The binder covers a mostly helical surface of a helix-turn-helix domain-containing protein from Actinomycetes, where hydrophobic and acidic side chains lie beside a tail rich in glutamate and alanine.

Target sequence: MTRSNARRVVIGSMTIEDVMADLGIARSTFYEWRAKNRAPRCRRLPNGKIRVRIADYESWLDSLSEEAA

Starting antibody Fv: VH: QVQLVQSGAEVKKPGASVKVSCKASGYFIISHDMSWVRQAPGQGIEWMGWIKPTNGKTNYAQKVQGRVTMTTDRSTSTAYMDLRSLRSDDTAVYYCARIPNLKLIDLGVDNLNDVWGQGTTVTVSS VL: DVVMTQSPLSLPVTLGQPASISCRSSQSLLDSDGNNYLNWFQQRPGQSPRRLIYKASNRFSGVPDRFSGSGSGTDFTLKISRVEAEDVGFYYCMQSLKSPRTFGGGTKVEIK

Computed backbone of the complex, before any changes:
Amino acid sequence: MTRSNARRVVIGSMTIEDVMADLGIARSTFYEWRAKNRAPRCRRLPNGKIRVRIADYESWLDSLSEEAA
Amino acid sequence: QVQLVQSGAEVKKPGASVKVSCKASGYFIISHDMSWVRQAPGQGIEWMGWIKPTNGKTNYAQKVQGRVTMTTDRSTSTAYMDLRSLRSDDTAVYYCARIPNLKLIDLGVDNLNDVWGQGTTVTVSS
Amino acid sequence: DVVMTQSPLSLPVTLGQPASISCRSSQSLLDSDGNNYLNWFQQRPGQSPRRLIYKASNRFSGVPDRFSGSGSGTDFTLKISRVEAEDVGFYYCMQSLKSPRTFGGGTKVEIK
């Protein structure tokens, strides 16, 4: 698992499985987020697979600031 | 499994600096803010600050403002705390900690436990 | 910075009896979302701290139900309904609403 994550970081995109492993969540949780428009921005590749750009994951993490203004 | 492994103990003289490292494994270091705290012998916990790895933003406790710098290195999954102009009352065990963002808990992420490094003893004496 | 004041500083308790720890903040910890951003930590002797309670009253995963948190605004309480030997140690409140995050001074719980 950890070796796969390191390689994904180098090439700049993540699978749904990479996001699940990083956050420690179930697949059903990720898809629930997508259904409610609360997930990181996803991209569908021509082969039908779903990817999350590292930059979009970072932007999504920033939107979850715990600190009040 | 998520782990935070800190650098080893340091003995320093007053006026010196110390830089403690904290290597994260089992998650992307960018996914959570990294907090630093310290605990002097026989004392309570003193919060020193945190760093947001996505953009490098930091927030430092007023007592250490101006003497501390916190950084991250994404390529090595390592956070650093550099404390300068050391005084004898800086003698403490220094901890890094991943304290989960509560907004993730609101989204339904469960089993996000706090993870603490093992601590780094810094002794400042002449 | 938000000042967190705990009382008592030392709390000798009898096994099986309840214990109560108070925490007061210098500013309201109630956010516009309706949550109080107050956390309780336990530090057993020789161990790293462990979060027990978040958002004033929610138990963290794996925390026994004898621990409960309550309060709102500036006044908060951690209760242990029946103290056990493993509950010995230090307890800290921490606010996470305002930057920088700040801890209370701690409460030492020990068996009489």

H: and L: mark the antibody's heavy and light chains, each numbered sequentially; unprefixed residues belong to the target. Every structure and outcome here is computed, and none has been tested experimentally. Each mutant is built on the running best and compared with it.

## A larger ring

What do H:F28W and L:S99T do? H:Phe28 grazes Asp22, while L:Ser99 hydrogen-bonds to Glu67.

Predicted affinity holds steady, so the starting design stays. The tryptophan packs against Asn5, Arg8 and Ile54, but the threonine loses the hydrogen bond, perhaps cancelling a gain.

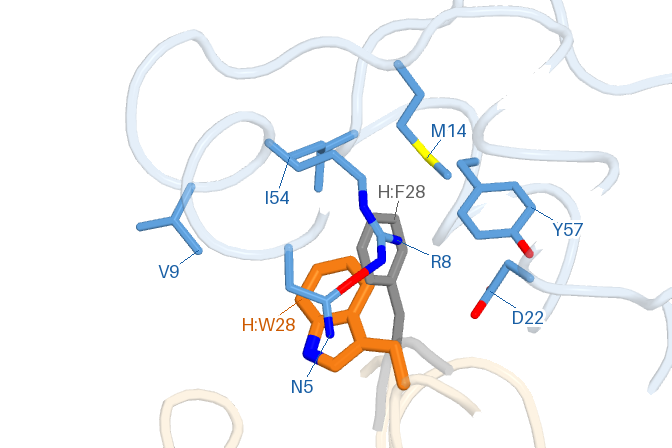
H:F28W near Asn5, Arg8 and Ile54, with the old side chain gray, the new orange and target residues blue. Dashes in these pictures mark polar contacts in a single prediction; the text follows the consensus of the predictions, so the two can differ.

## Proline in CDR-H3

Do H:I99P and L:D31S matter, when neither original residue steadily touches the target?

Predicted affinity barely moves, and neither is kept. The proline reaches Ala69, but the pose shifts and L:Arg101 loses its salt bridge to Glu66.

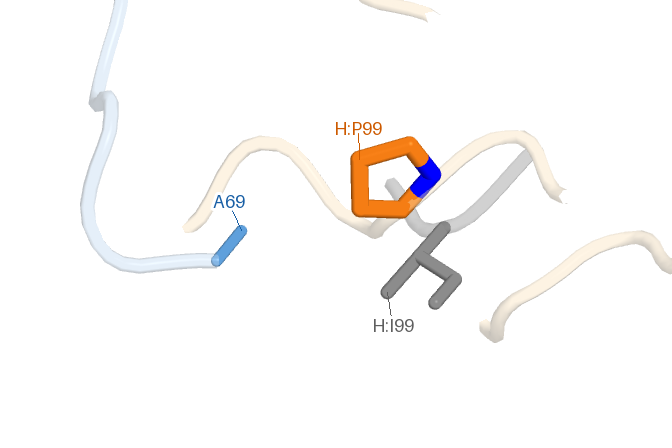
H:I99P beside Ala69.

## Two positive charges

What about H:N55K with L:Y37R? H:Asn55 has no steady contact, and L:Tyr37 rests against Glu66.

Predicted affinity rises, making this the running best. H:Lys55 forms a salt bridge with Asp62, and L:Arg37 takes over Glu66 from L:Arg101 as the pose shifts. Both plausibly suit this acidic stretch, though their contributions cannot be separated.

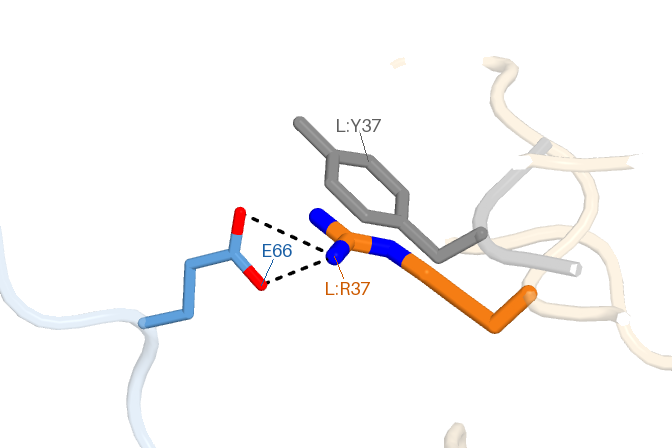
L:Y37R beside Glu66.

## Proline and aspartate

How do H:F28P and H:N101D fare? H:Phe28 now hydrogen-bonds to Asp22 through its backbone, and H:Asn101 bonds to the backbone of Leu64.

The mutant is predicted to bind worse and is dropped. Its pose is too uncertain to interpret, although proline lacks a backbone NH and aspartate might be repelled by the nearby acids.

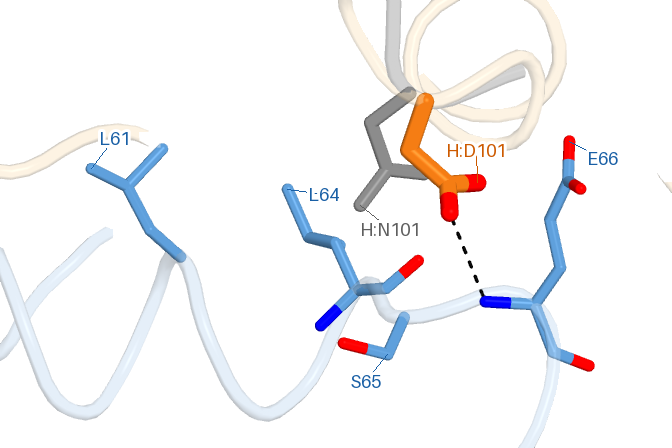
H:N101D near Leu64 and Glu66.

## Moving arginines

What follows from H:F28L, H:K52R, H:K103R and L:R37Y? The outgoing residues contact Asp22, Ser65, Leu64 and Glu66, respectively.

Predicted affinity is similar, leaving the running best unchanged. H:Leu28 gains packing on Met1, Val9 and Met14. The tyrosine gives up Glu66, but L:Arg101 reclaims that salt bridge, possibly compensating.

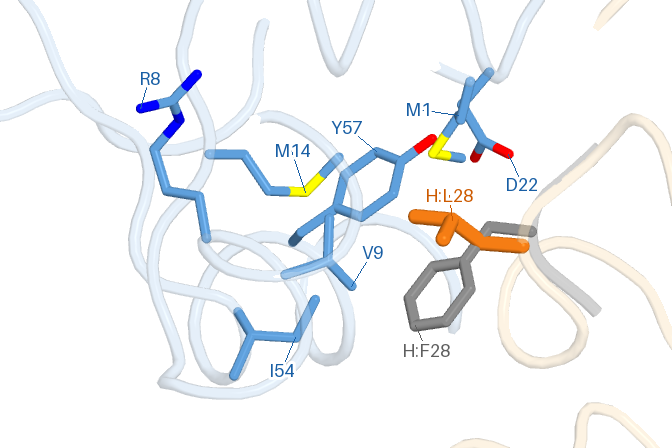
H:F28L near Met1, Val9 and Met14.

## A CDR-H1 pair

Does H:F28L behave differently alongside H:H32Y? H:Phe28 offers its backbone bond to Asp22, and H:His32 has no stable contact.

This pair is expected to enhance affinity and is carried forward. The leucine keeps the bond and packs against Val9, Met14 and Tyr57, while the tyrosine brushes Asp22 and Leu23. Hydrophobic packing is a likely contributor, but neither replacement is tested alone.

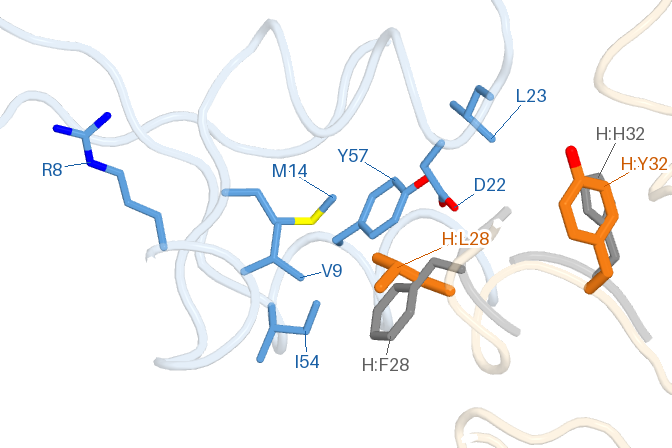
H:F28L and H:H32Y near Val9, Met14, Asp22 and Leu23.

## Exchanging rings

What happens with H:Y27H and H:L104F? H:Tyr27 skims Asp22, and H:Leu104 lies against Trp60 and Leu64.

Predicted affinity falls sharply, and both are discarded. The histidine meets Ala21 and the phenylalanine adds Leu23 and Leu61, yet H:Leu28 loses Val9, Met14 and its bond to Asp22. Either replacement could be displacing CDR-H1.

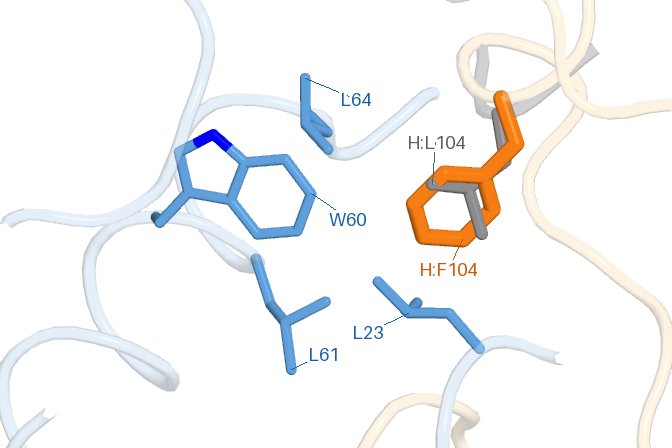
H:L104F among Leu23, Trp60, Leu61 and Leu64.

## Same charges, longer side chains

Do H:K103R and H:D106E make a difference? H:Lys103 touches Leu64 and Glu66, with a backbone bond to the latter; H:Asp106 has no lasting contact.

Predicted affinity is higher, so both stay. The contacts do not explain why: the arginine packs on the same residues without that bond, the glutamate engages nothing, and the H:Lys55 salt bridge disappears.

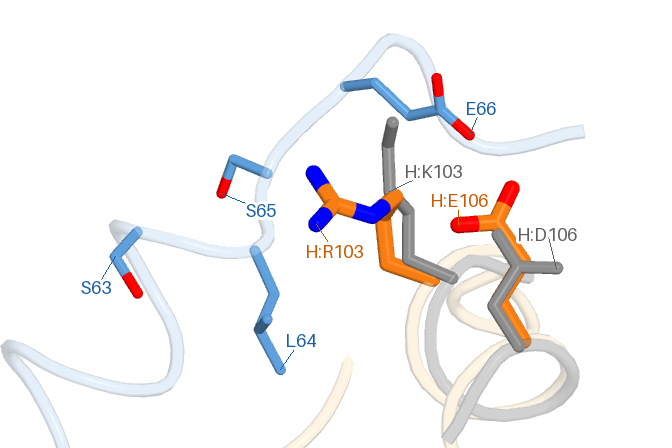
H:K103R and H:D106E, with Leu64 and Glu66.

## Along the tail

How does the target take H:K52R and L:S96D? H:Lys52 hydrogen-bonds to Ser65, and L:Ser96 grazes Glu67 through Ala69.

Predicted affinity is about level, so the pair is set aside. Both new residues touch only lightly. Elsewhere, the H:Lys55 salt bridge returns while H:Leu104 loses Trp60, perhaps an even trade.

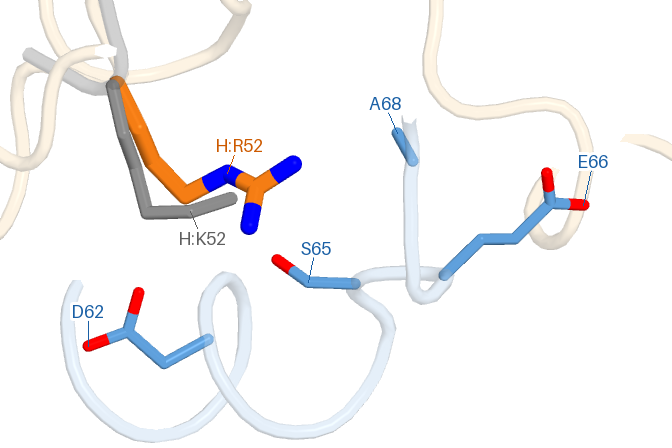
H:K52R near Asp62, Ser65, Glu66 and Ala68.

## Adding two smaller residues

What if H:K52R and L:S96D come with H:L112A and L:D31S? The first two positions again start at Ser65 and the tail; H:Leu112 and L:Asp31 make no steady contact.

The mutant is predicted to bind better, and all four join the running best. H:Val109 gains Leu23, and L:Arg101 packs on Ala69. Comparison with the previous mutant implicates the added pair, probably indirectly, since neither new residue holds the target.

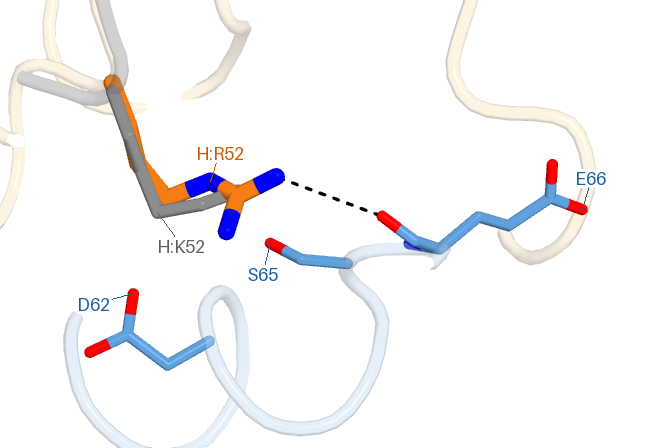
H:K52R near Asp62, Ser65 and Glu66.

## An isomer and a serine

Where do H:L28I and L:R37S lead? H:Leu28 packs on Val9, Met14 and Asp22, and L:Arg37 pairs with Glu66.

They are expected to reduce affinity greatly and are rejected. Isoleucine retains the leucine's contacts, whereas serine loses Glu66. That salt bridge is the likelier cause, since L:Arg101 does not step in as it did with tyrosine.

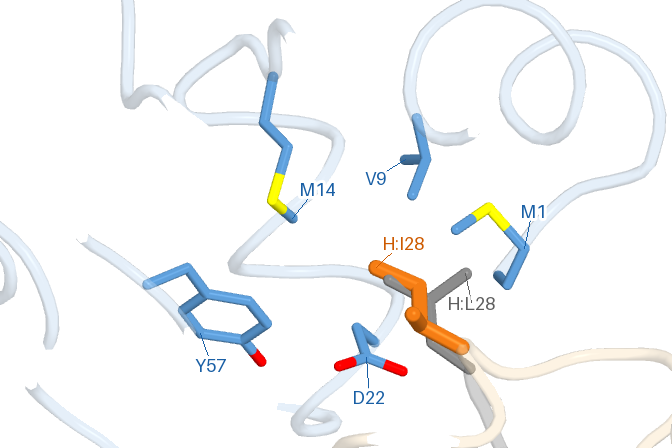
H:L28I near Val9, Met14 and Asp22.

## Across both chains

What comes of H:L28F, H:S31G, H:W50F and L:R101K? H:Leu28 sits on Val9 and Met14, H:Ser31 hydrogen-bonds to Asp22, H:Trp50 brushes the tail, and L:Arg101 bonds to the backbone of Ala69.

Predicted affinity is much lower, and none is retained. H:Phe50 and L:Lys101 engage Glu67, but the Val9 packing and the side-chain bonds to Asp22 and Ala69 vanish. Those losses may add up.

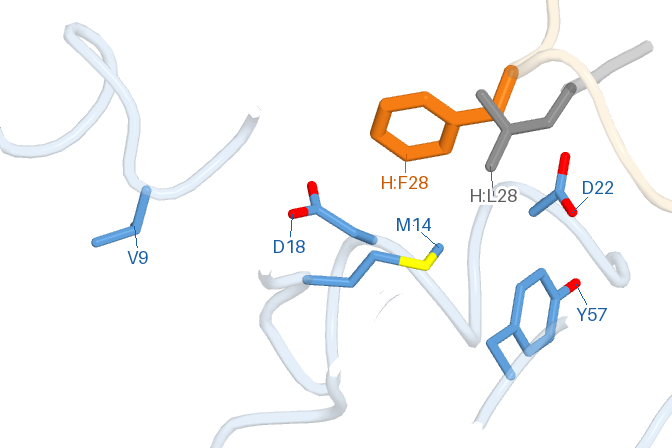
H:L28F near Met14, Asp18 and Asp22.

## Redistributing bulk

How about H:S31L, H:T54Y, H:V109S and L:S99Y? H:Ser31 and H:Thr54 hydrogen-bond to Asp22 and Asp62, respectively. H:Val109 packs on Leu23, Ile25 and Trp33, and L:Ser99 on Ala69.

Predicted affinity falls steeply, so the running best stands. The pose shifts, and although H:Leu31 and H:Tyr54 find new packing, both original bonds disappear. H:Ser109 bonds to the Leu23 backbone but abandons the hydrophobic packing, another plausible cost.

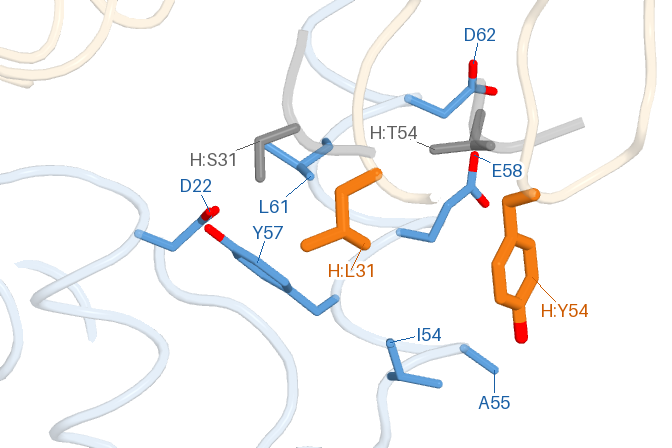
H:S31L and H:T54Y near Tyr57, Glu58, Leu61 and Asp62.

## Amides for leucines

What is the effect of H:L102Q and H:L104N? H:Leu102 leans on Glu66, and H:Leu104 on Trp60 and Leu64.

This mutant is predicted to bind far worse and goes no further. The glutamine hardly reaches Glu66, the asparagine loses both partners, and H:Leu107 loses its backbone bond to Trp33. Polar amides probably suit this hydrophobic patch poorly.

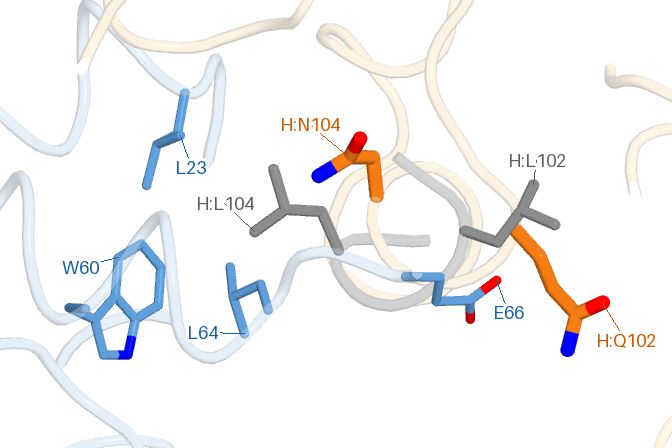
H:L104N and H:L102Q near Trp60, Leu64 and Glu66.

## Removing two charges

What do H:K55Y and L:D96V bring? H:Lys55 only brushes Asp62, as L:Asp96 does Ala69.

Predicted affinity falls a long way, and neither is adopted. The tyrosine packs on Asp62 and the valine holds nothing. The pose shifts, breaking the H:Thr54 bond to Asp62 and the H:Leu28 contact with Val9, which may explain the decline.

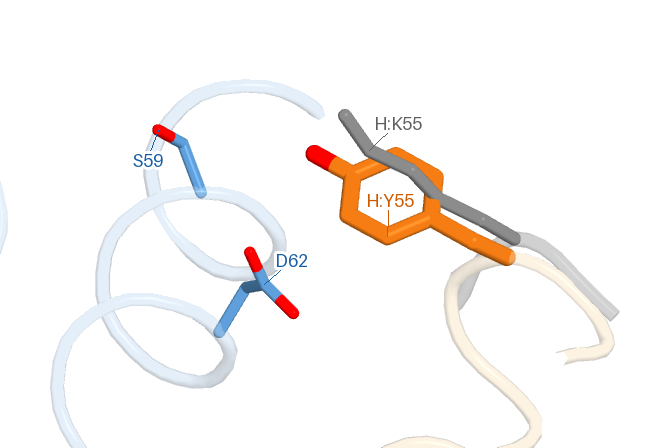
H:K55Y near Ser59 and Asp62.

## What the predictions favor

The overall best is the mutant that added H:K52R, H:L112A, L:D31S and L:S96D to the earlier retained pairs. It is predicted to bind far better than the start, with moderate confidence in its interface.

Final sequence: VH: QVQLVQSGAEVKKPGASVKVSCKASGYLIISYDMSWVRQAPGQGIEWMGWIRPTKGKTNYAQKVQGRVTMTTDRSTSTAYMDLRSLRSDDTAVYYCARIPNLRLIELGVDNANDVWGQGTTVTVSS VL: DVVMTQSPLSLPVTLGQPASISCRSSQSLLSSDGNNRLNWFQQRPGQSPRRLIYKASNRFSGVPDRFSGSGSGTDFTLKISRVEAEDVGFYYCMQDLKSPRTFGGGTKVEIK

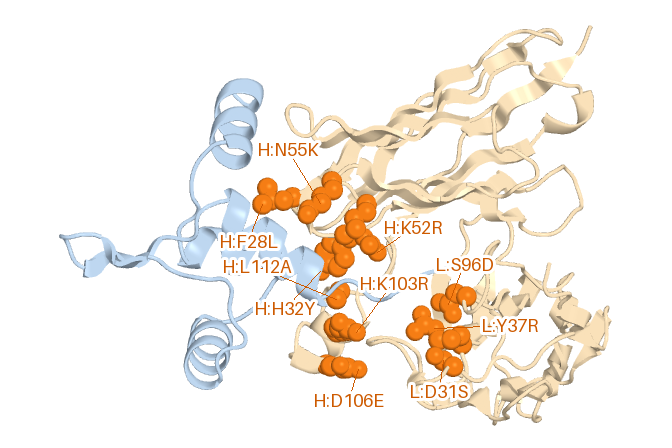
The final complex, with the target pale blue, the binder pale orange and changed side chains as orange spheres.

The predictions favor aliphatic side chains on the hydrophobic patches: H:Leu28 on Val9 and Met14, H:Leu104 on Trp60 and Leu64, and H:Leu107 and H:Val109 around Trp33. The acids suit small hydrogen-bond donors, H:Ser31 at Asp22 and H:Thr54 at Asp62, and positive partners, H:Arg74 at Glu58 and L:Arg37 and L:Lys55 at Glu66. L:Arg101 holds the tail at Ala69.

Because replacements came in groups, the warnings are inferences. The models argue against an aromatic or polar residue at H:104, bulk at H:31 and H:54, tyrosine at H:55, and removing L:Arg37 without a substitute. Extra contacts at one position often come with losses at another.